The target was flavin reductase from Micromonospora, possibly a single domain of it: MIARPRPHLPMRPAWLCRNCAAPWPCGPAQLALAAEFYGHSIALAFYLAASMQEAIDDAYGLGLCPDLPALHARFLGWLSLARRSHR

The starting antibody Fv, with heavy (H:) and light (L:) chains each numbered sequentially, was: VH: EVQLVESGGGLVKPGGSLKLSCAASGFTFSSYAMSWVRQTPEKRLEWVATINQDGSKKYYPDSVKGRFTISRDNAKNSLYLQMSSLRSEDTAMYYCARIEKEAGFIELMDYWGQGTSVTVSS VL: EIVLTQSPALMAASPGEKVTITCSVSLSDRYSLFFWYQQKSETSPKPWIYGALALASGVPVRFSGSGSGTSYSLTISSMEAEDAATYYCQQLTKGLRTFGGGTKLEIK

Backbone model:
């Protein structure tokens, strides 16, 4: 099986995309995740929640006081707004 | 337009005190962490203090801890630096800087004021 | 106590030349963030690069950042006259911030 690498992966502890340098998940990462988890939206939500927890842990490792509502919006907020179809 | 305007600098004798102010406009001040950074006559940049959004967390390097106090008044959109027990090595241009709030991890000082000059004569 | 050592302290480059400025960090910490600032004469510093590699708003794409651990670099793929400035690196570890001594970059 040929696995296509995911070029838009997070660089820790900053959680910036290794490819485009945007805060992860960047736009391309969101599209790739939506495609990979097609039909499995609950699994995607768990994956992103686990990723968000890792980011929270990294923020504490940096000695920061993370803005939890902002992180929630960043990691999970796009799932409720990820509507790409038009009518 | 984001603006940060520092004031309160001047000439002070060693052991003296001075309070710097930074007036913020063009953004929701209470939503951003803020820092003071100074630039010495030798052009070295030195971080001096950081305060979080509601003022509950304050951070200092050892070089100023116990002598400098950062504070904020969100109702007045103002940041302050109370300096005491001043030394000649505190002579610098003092900048007020906003910390980018995007994602909480960036911690970039994205906007800087023009600075206010502090001279501590020995 | 983390010390940042920039190299070189002063350099000059001709238009079109590739420029690399380095910053060494005295102690590696997996929980650290890294930044670059640009300062032109008689102005306050401007954000330039964050997270070691991300360009701040308005920074030309000829700039790039790289590195990890104890060694970081800022690269200009093709020098332009407007790039003449002093560049400072900065790190954040455990809520504490330190800057490098600066690299003054001049146009030839």
């Amino acid at each position: 099986m040929i696995a296509r690498p995911r070029p838009h992966l997070p660089m820790r502890p900053a959680w910036l995309c290794r490819n485009c340098a945007a805060p992860w998940p960047c736009g391309p990462a969101q599209l790739a995740l939506a495609a990979e988890f097609y039909g499995h939206s609950i699994a995607l939500a768990f994956y992103l929640a686990a990723s968000m927890q890792e980011a929270i842990d990294d923020a504490y490792g940096l000695g920061l006081c993370p803005d939890l509502p902002a992180l929630h919006a960043r990691f999970l907020g796009w799932l409720s707004l990820a509507r790409r179809s038009h009518r | 337009e984001v603006q940060l305007v520092e004031s309160g600098g001047g000439l002070v004798k060693p052991g003296g005190s001075l309070k710097l102010s930074c007036a913020a406009s063009g953004f929701t001040f209470s939503s951003y962490a803020m820092s003071w950074v100074r630039q010495t006559p030798e052009k070295r940049l030195e971080w001096v203090a950081t305060i979080n959004q509601d003022g509950s967390k304050k951070y200092y390097p050892d070089s100023v801890k116990g002598r400098f106090t950062i504070s904020r008044d969100n109702a007045k959109n103002s940041l302050y630096l109370q300096m005491s027990s001043l030394r000649s090595e505190d002579t610098a241009m003092y900048y007020c800087a906003r910390i980018e709030k995007e994602a909480g991890f960036i911690e970039l000082m994205d906007y800087w004021g023009q600075g206010t000059s502090v001279t501590v004569s020995s | 106590e983390i010390v940042l050592t920039q190299s070189p302290a002063l350099m000059a480059a001709s238009p079109g030349e590739k420029v690399t400025i380095t910053c060494s960090v005295s102690l590696s910490d997996r929980y650290s963030l890294f930044f670059w600032y640009q300062q032109k004469s008689e102005t306050s510093p401007k954000p330039w690069i964050y997270g070691a590699l991300a360009l701040a708003s308005g920074v030309p794409v000829r700039f790039s950042g790289s590195g990890s651990g104890t060694s970081y670099s800022l690269t200009i793929s093709s020098m332009e006259a407007e790039d003449a400035a002093t560049y400072y690196c900065q790190q954040l570890t455990k809520g504490l911030r330190t800057f490098g001594g600066g690299t003054k970059l001049e146009i030839k």

Every structure and effect described here came from computational prediction, and none was measured.

## Candidate 1

L:L53F enlarged a CDR-L2 leucine that touched only target Met11. With it introduced, predicted affinity rose, and this candidate became the parent sequence. The phenylalanine kept Met11 and added target Leu16, Arg18 and Ala21, suggesting that its broad ring covered a surface leucine could not span.

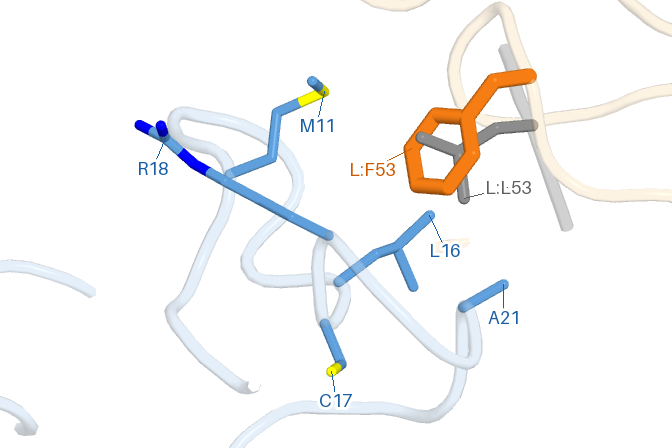
L:L53F is shown with target Met11, Leu16, Cys17, Arg18 and Ala21, the old side chain in gray, the new in orange and the target in blue. Throughout, dashed lines are the polar contacts of just the one model drawn; the text counts only contacts that most of the models share.

## Candidate 2

L:R30I replaced a CDR-L1 arginine lying near the like-charged target Arg12. There was reason to expect neither stronger nor weaker binding, so the parent stayed. Isoleucine grazed target Pro13, and H:Ala103 gained a backbone hydrogen bond to target Arg74. The charge repulsion had apparently cost little.

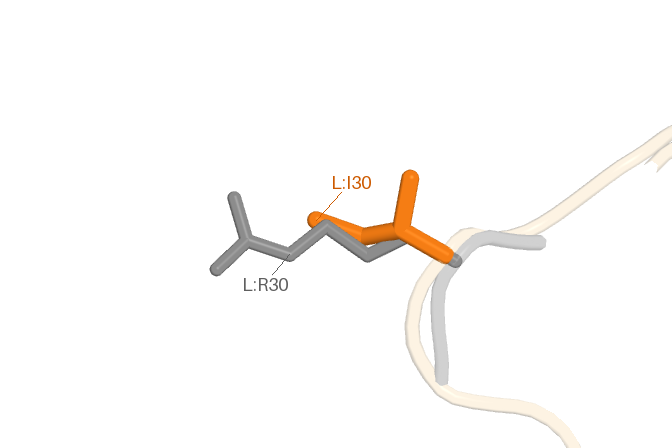
L:R30I is shown, with no target residue close enough to draw.

## Candidate 3

H:N52T/H:G104D changed a CDR-H2 asparagine with no steady contact and a CDR-H3 glycine that grazed target Arg74. Benchmarked against the parent, the pair ranked higher for predicted binding, and both were carried forward.

H:Thr52 remained out of contact, while H:Asp104 packed against target Leu71, which H:Phe105 released. H:Tyr59 gained a hydrogen bond to the backbone of target Gly63. An acid near Arg74 made chemical sense, but this comparison could not separate the two substitutions.

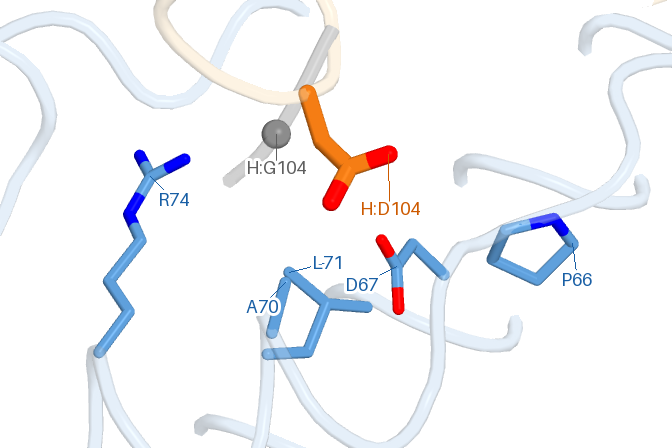
H:G104D is shown with target Pro66, Asp67, Ala70, Leu71 and Arg74.

## Candidate 4

H:S31K altered a CDR-H1 serine that had no steady target contact. It was best thought of as neutral for predicted binding and was not kept. The lysine likewise found no partner.

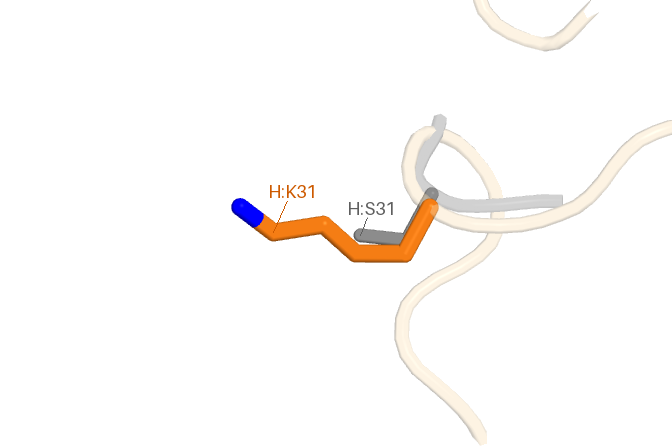
H:S31K is shown, with no target residue within drawing range.

## Candidate 5

L:G95Q added a side chain to a CDR-L3 glycine whose backbone hydrogen-bonded to that of target Leu62. In the model, the binder plausibly bound far worse, and the parent stood.

Glutamine bonded to the backbone of target Gly63 instead. Both L:Lys94 and position 95 lost their bonds to Leu62, H:Tyr59 lost Gly63, and L:Leu33 left target Pro13. Glycine's smallness and flexibility had probably allowed the two backbones to meet.

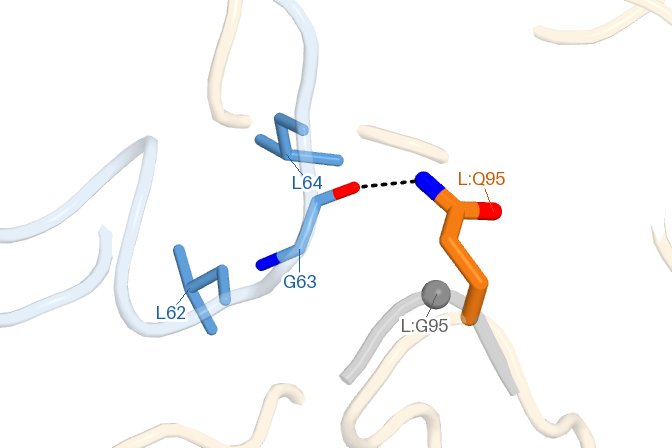
L:G95Q is shown with target Leu62, Gly63 and Leu64.

## Candidate 6

H:E100T removed a CDR-H3 charge that had no steady target partner. With it in place, predicted affinity held steady, and the parent was retained. Threonine made no contact either. The bond from H:Tyr59 to target Gly63 disappeared, suggesting that it was dispensable.

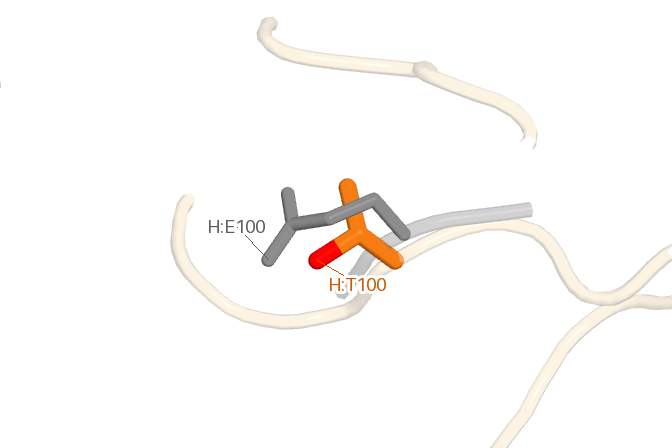
H:E100T is shown, with no target residue near enough to draw.

## Candidate 7

H:E102L replaced another CDR-H3 glutamate without steady target contact. The prediction gave reason to expect stronger binding, and this became the parent sequence.

Leucine made no steady contact itself, but its neighbours gained hydrogen bonds: H:Lys101 to the backbone of target Cys65, H:Ala103 through its backbone to target Arg74, and H:Asp104 backbone to backbone with target Asp67. H:Tyr59 lost target Gly63, and H:Phe105 lost target Ala55. The benefit seemed indirect, perhaps from the loop settling differently.

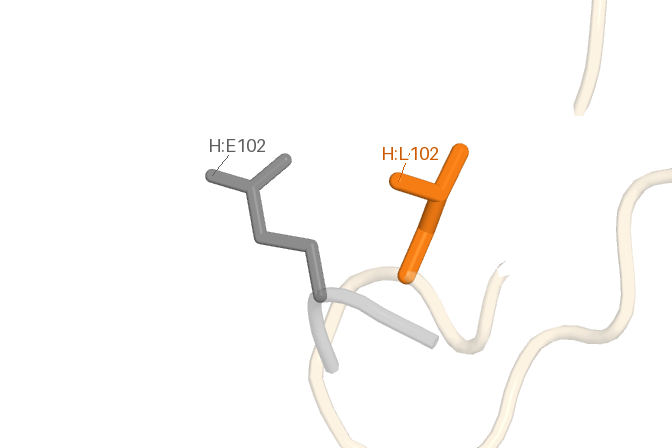
H:E102L is shown with the old binder laid onto the new pose and no target residue close enough to draw.

## Candidate 8

H:D104F replaced an aspartate that by now formed a salt bridge with target Arg74, besides packing on Ala70 and Leu71 and bonding to the Asp67 backbone. Against the parent, it ranked far lower for predicted binding and was dropped. Phenylalanine kept the backbone bond and packed on Ala70, Leu71 and Arg74, but this evidently could not replace the charge pairing.

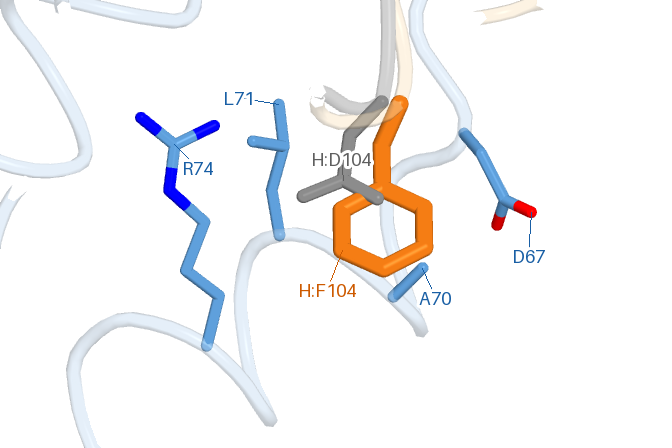
H:D104F is shown with target Asp67, Ala70, Leu71 and Arg74.

## Candidate 9

L:K94Y changed a CDR-L3 lysine whose backbone bonded to that of target Leu62. It amounted to a neutral substitution for predicted binding, leaving the parent unchanged. Tyrosine kept the same bond, as one might expect of a contact that did not use the side chain.

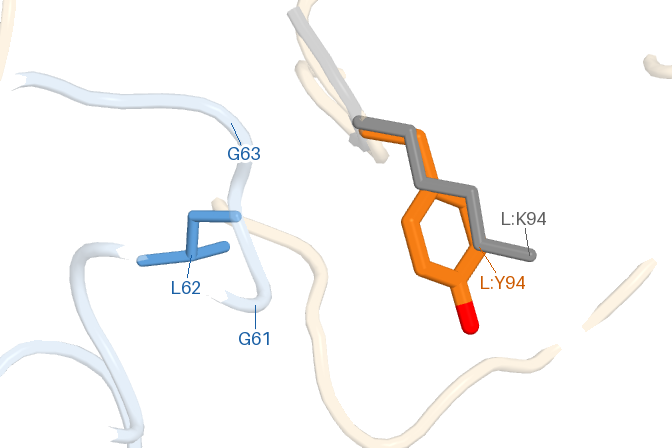
L:K94Y is shown with target Gly61, Leu62 and Gly63.

## Candidate 10

H:A103L/H:D104T changed both the alanine touching target Pro23 and Arg74 and the aspartate paired with Arg74. The modelled binder plausibly bound far worse, so neither was kept.

Leucine preserved alanine's contacts, but threonine only brushed target Leu71 and Arg74, without the salt bridge or the Asp67 bond. H:Lys101 lost target Cys65, and H:Phe105 traded target Leu62 and Pro66 for Ala55. Losing the aspartate was a likely cause, though leucine's bulk may have contributed.

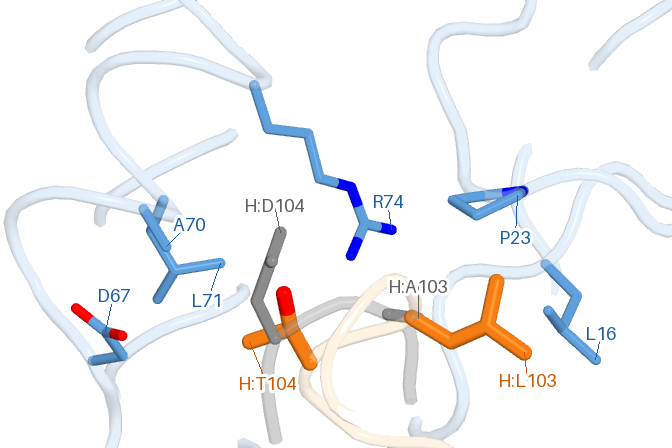
H:A103L/H:D104T is shown with target Leu16, Pro23, Asp67, Ala70, Leu71 and Arg74.

## Candidate 11

L:F53G/L:L92I removed the ring lying across target Met11, Leu16, Cys17, Arg18 and Ala21, and reshaped a CDR-L3 leucine touching target Leu62 and Leu64. With both introduced, predicted affinity fell sharply, and the parent stayed.

Glycine made no steady contact and isoleucine only grazed Leu62, although L:Ala52 picked up Met11. Two hydrophobic patches lost packing together, so their shares of the damage were unclear.

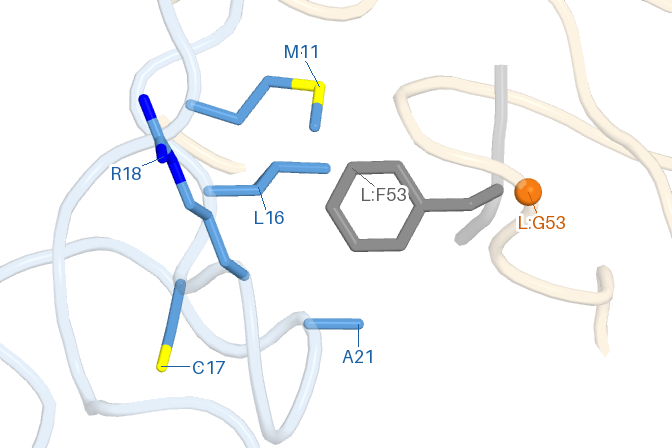
L:F53G is shown with target Met11, Leu16, Cys17, Arg18 and Ala21.

## Candidate 12

H:I106F/L:A54F enlarged a CDR-H3 isoleucine packed on target Ala14 and Leu16, and a CDR-L2 alanine grazing Leu16 and Ala21. The model gave reason to expect much weaker binding, and the pair was discarded.

H:Phe106 kept only Ala14. L:Phe54 packed on Leu16 and Ala21, while L:Phe53 lost both, along with Cys17. The adjacent rings may have competed for one surface, though neither substitution was tested alone.

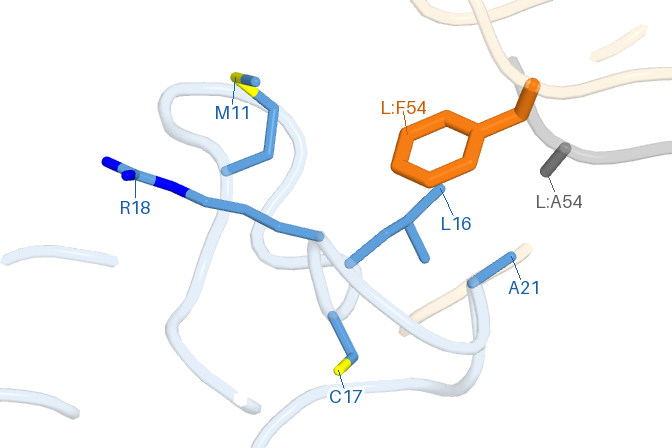
L:A54F is shown with target Met11, Leu16, Cys17, Arg18 and Ala21.

## Candidate 13

H:E107W replaced a CDR-H3 glutamate resting against target Leu64. Compared with the parent, it ranked far lower for predicted binding and was set aside.

Tryptophan still touched Leu64, but H:Lys101 lost target Cys65 and H:Asp104 lost Asp67 and Ala70. The return of the contacts from H:Tyr59 to Gly63 and H:Phe105 to Ala55 did not compensate. The large ring probably displaced the loop.

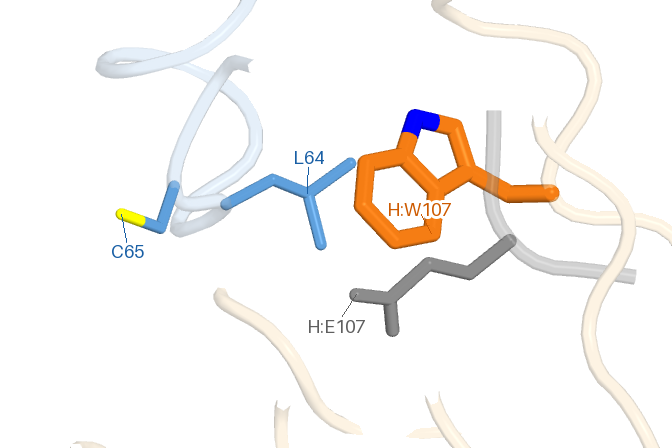
H:E107W is shown with target Leu64 and Cys65.

## Candidate 14

H:D104G restored the original glycine in place of the aspartate contacting target Asp67, Ala70, Leu71 and Arg74. It read as a downgrade to predicted binding, and the parent stood.

The Asp67 backbone bond survived and H:Ala103 packed on Arg74, but the salt bridge and the packing at position 104 vanished. This isolated the value of the aspartate side chain. Glycine cost less than phenylalanine, perhaps because it added no bulk.

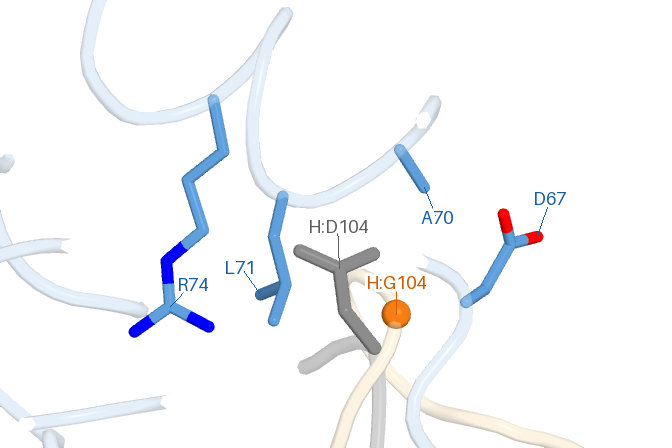
H:D104G is shown with target Asp67, Ala70, Leu71 and Arg74.

## Candidate 15

L:L33P replaced a CDR-L1 leucine packed against target Pro13, Ala14 and Leu62. By prediction, the binder plausibly bound far worse, and the substitution was rejected. The complex could not be placed with confidence, so no contacts explained the result. Proline may have distorted the loop while removing leucine's reach.

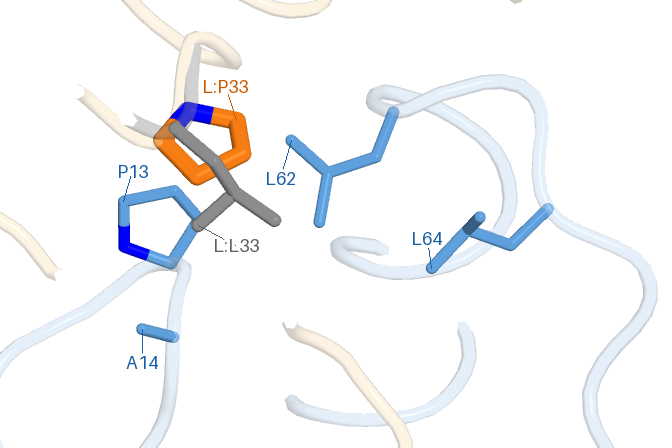
L:L33P is shown with target Pro13, Ala14, Leu62 and Leu64.

## Candidate 16

L:L33W put a larger side chain in place of that same leucine. With it introduced, predicted affinity dropped steeply, and the parent remained.

Tryptophan retained target Pro13, Ala14 and Leu62, yet H:Lys101 lost Cys65 and H:Asp104 lost Asp67 and Ala70, while H:Phe105 regained Ala55. Extra bulk seemingly shifted the fit at the expense of CDR-H3.

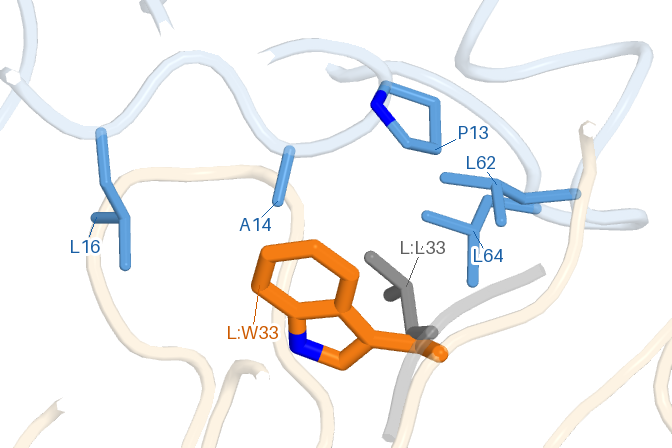
L:L33W is shown with target Pro13, Ala14, Leu16, Leu62 and Leu64.

## The resulting design

Candidate 7 was the best overall, carrying H:N52T/H:E102L/H:G104D/L:L53F. Its interface was confidently modelled, and its predicted binding was far better than that of the starting antibody.

Its sequence was: VH: EVQLVESGGGLVKPGGSLKLSCAASGFTFSSYAMSWVRQTPEKRLEWVATITQDGSKKYYPDSVKGRFTISRDNAKNSLYLQMSSLRSEDTAMYYCARIEKLADFIELMDYWGQGTSVTVSS VL: EIVLTQSPALMAASPGEKVTITCSVSLSDRYSLFFWYQQKSETSPKPWIYGAFALASGVPVRFSGSGSGTSYSLTISSMEAEDAATYYCQQLTKGLRTFGGGTKLEIK

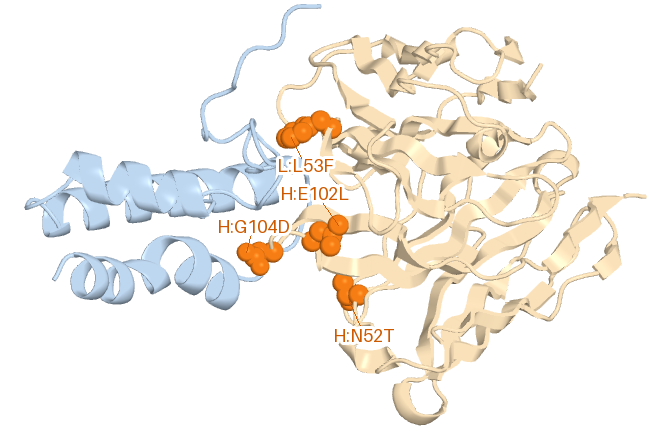
The whole final complex is shown with the target in pale blue, the binder in pale orange and the side chains that differ from the start as orange spheres.

## What the target wanted

The predictions favored an aromatic ring at L:53 across target Met11, Leu16 and Ala21, and aspartate at H:104 beside target Arg74. They also favored glycine at L:95 for backbone pairing with target Leu62, and leucine at L:33 against Pro13, Ala14 and Leu62. Leucine outperformed glutamate at H:102, apparently by helping CDR-H3 form its hydrogen bonds.

H:Phe105, H:Ile106, L:Tyr31, L:Tyr50 and L:Leu92 supplied further packing, though none was varied alone. H:31, H:100, L:30 and L:94 tolerated the substitutions tried, without predicted gain.

The changes to avoid were removing the H:104 acid, giving L:95 a side chain, putting proline or tryptophan at L:33 or tryptophan at H:107, and probably crowding L:Phe53 with another ring. Extra bulk was favored where it reached new target surface while leaving the backbone hydrogen bonds intact.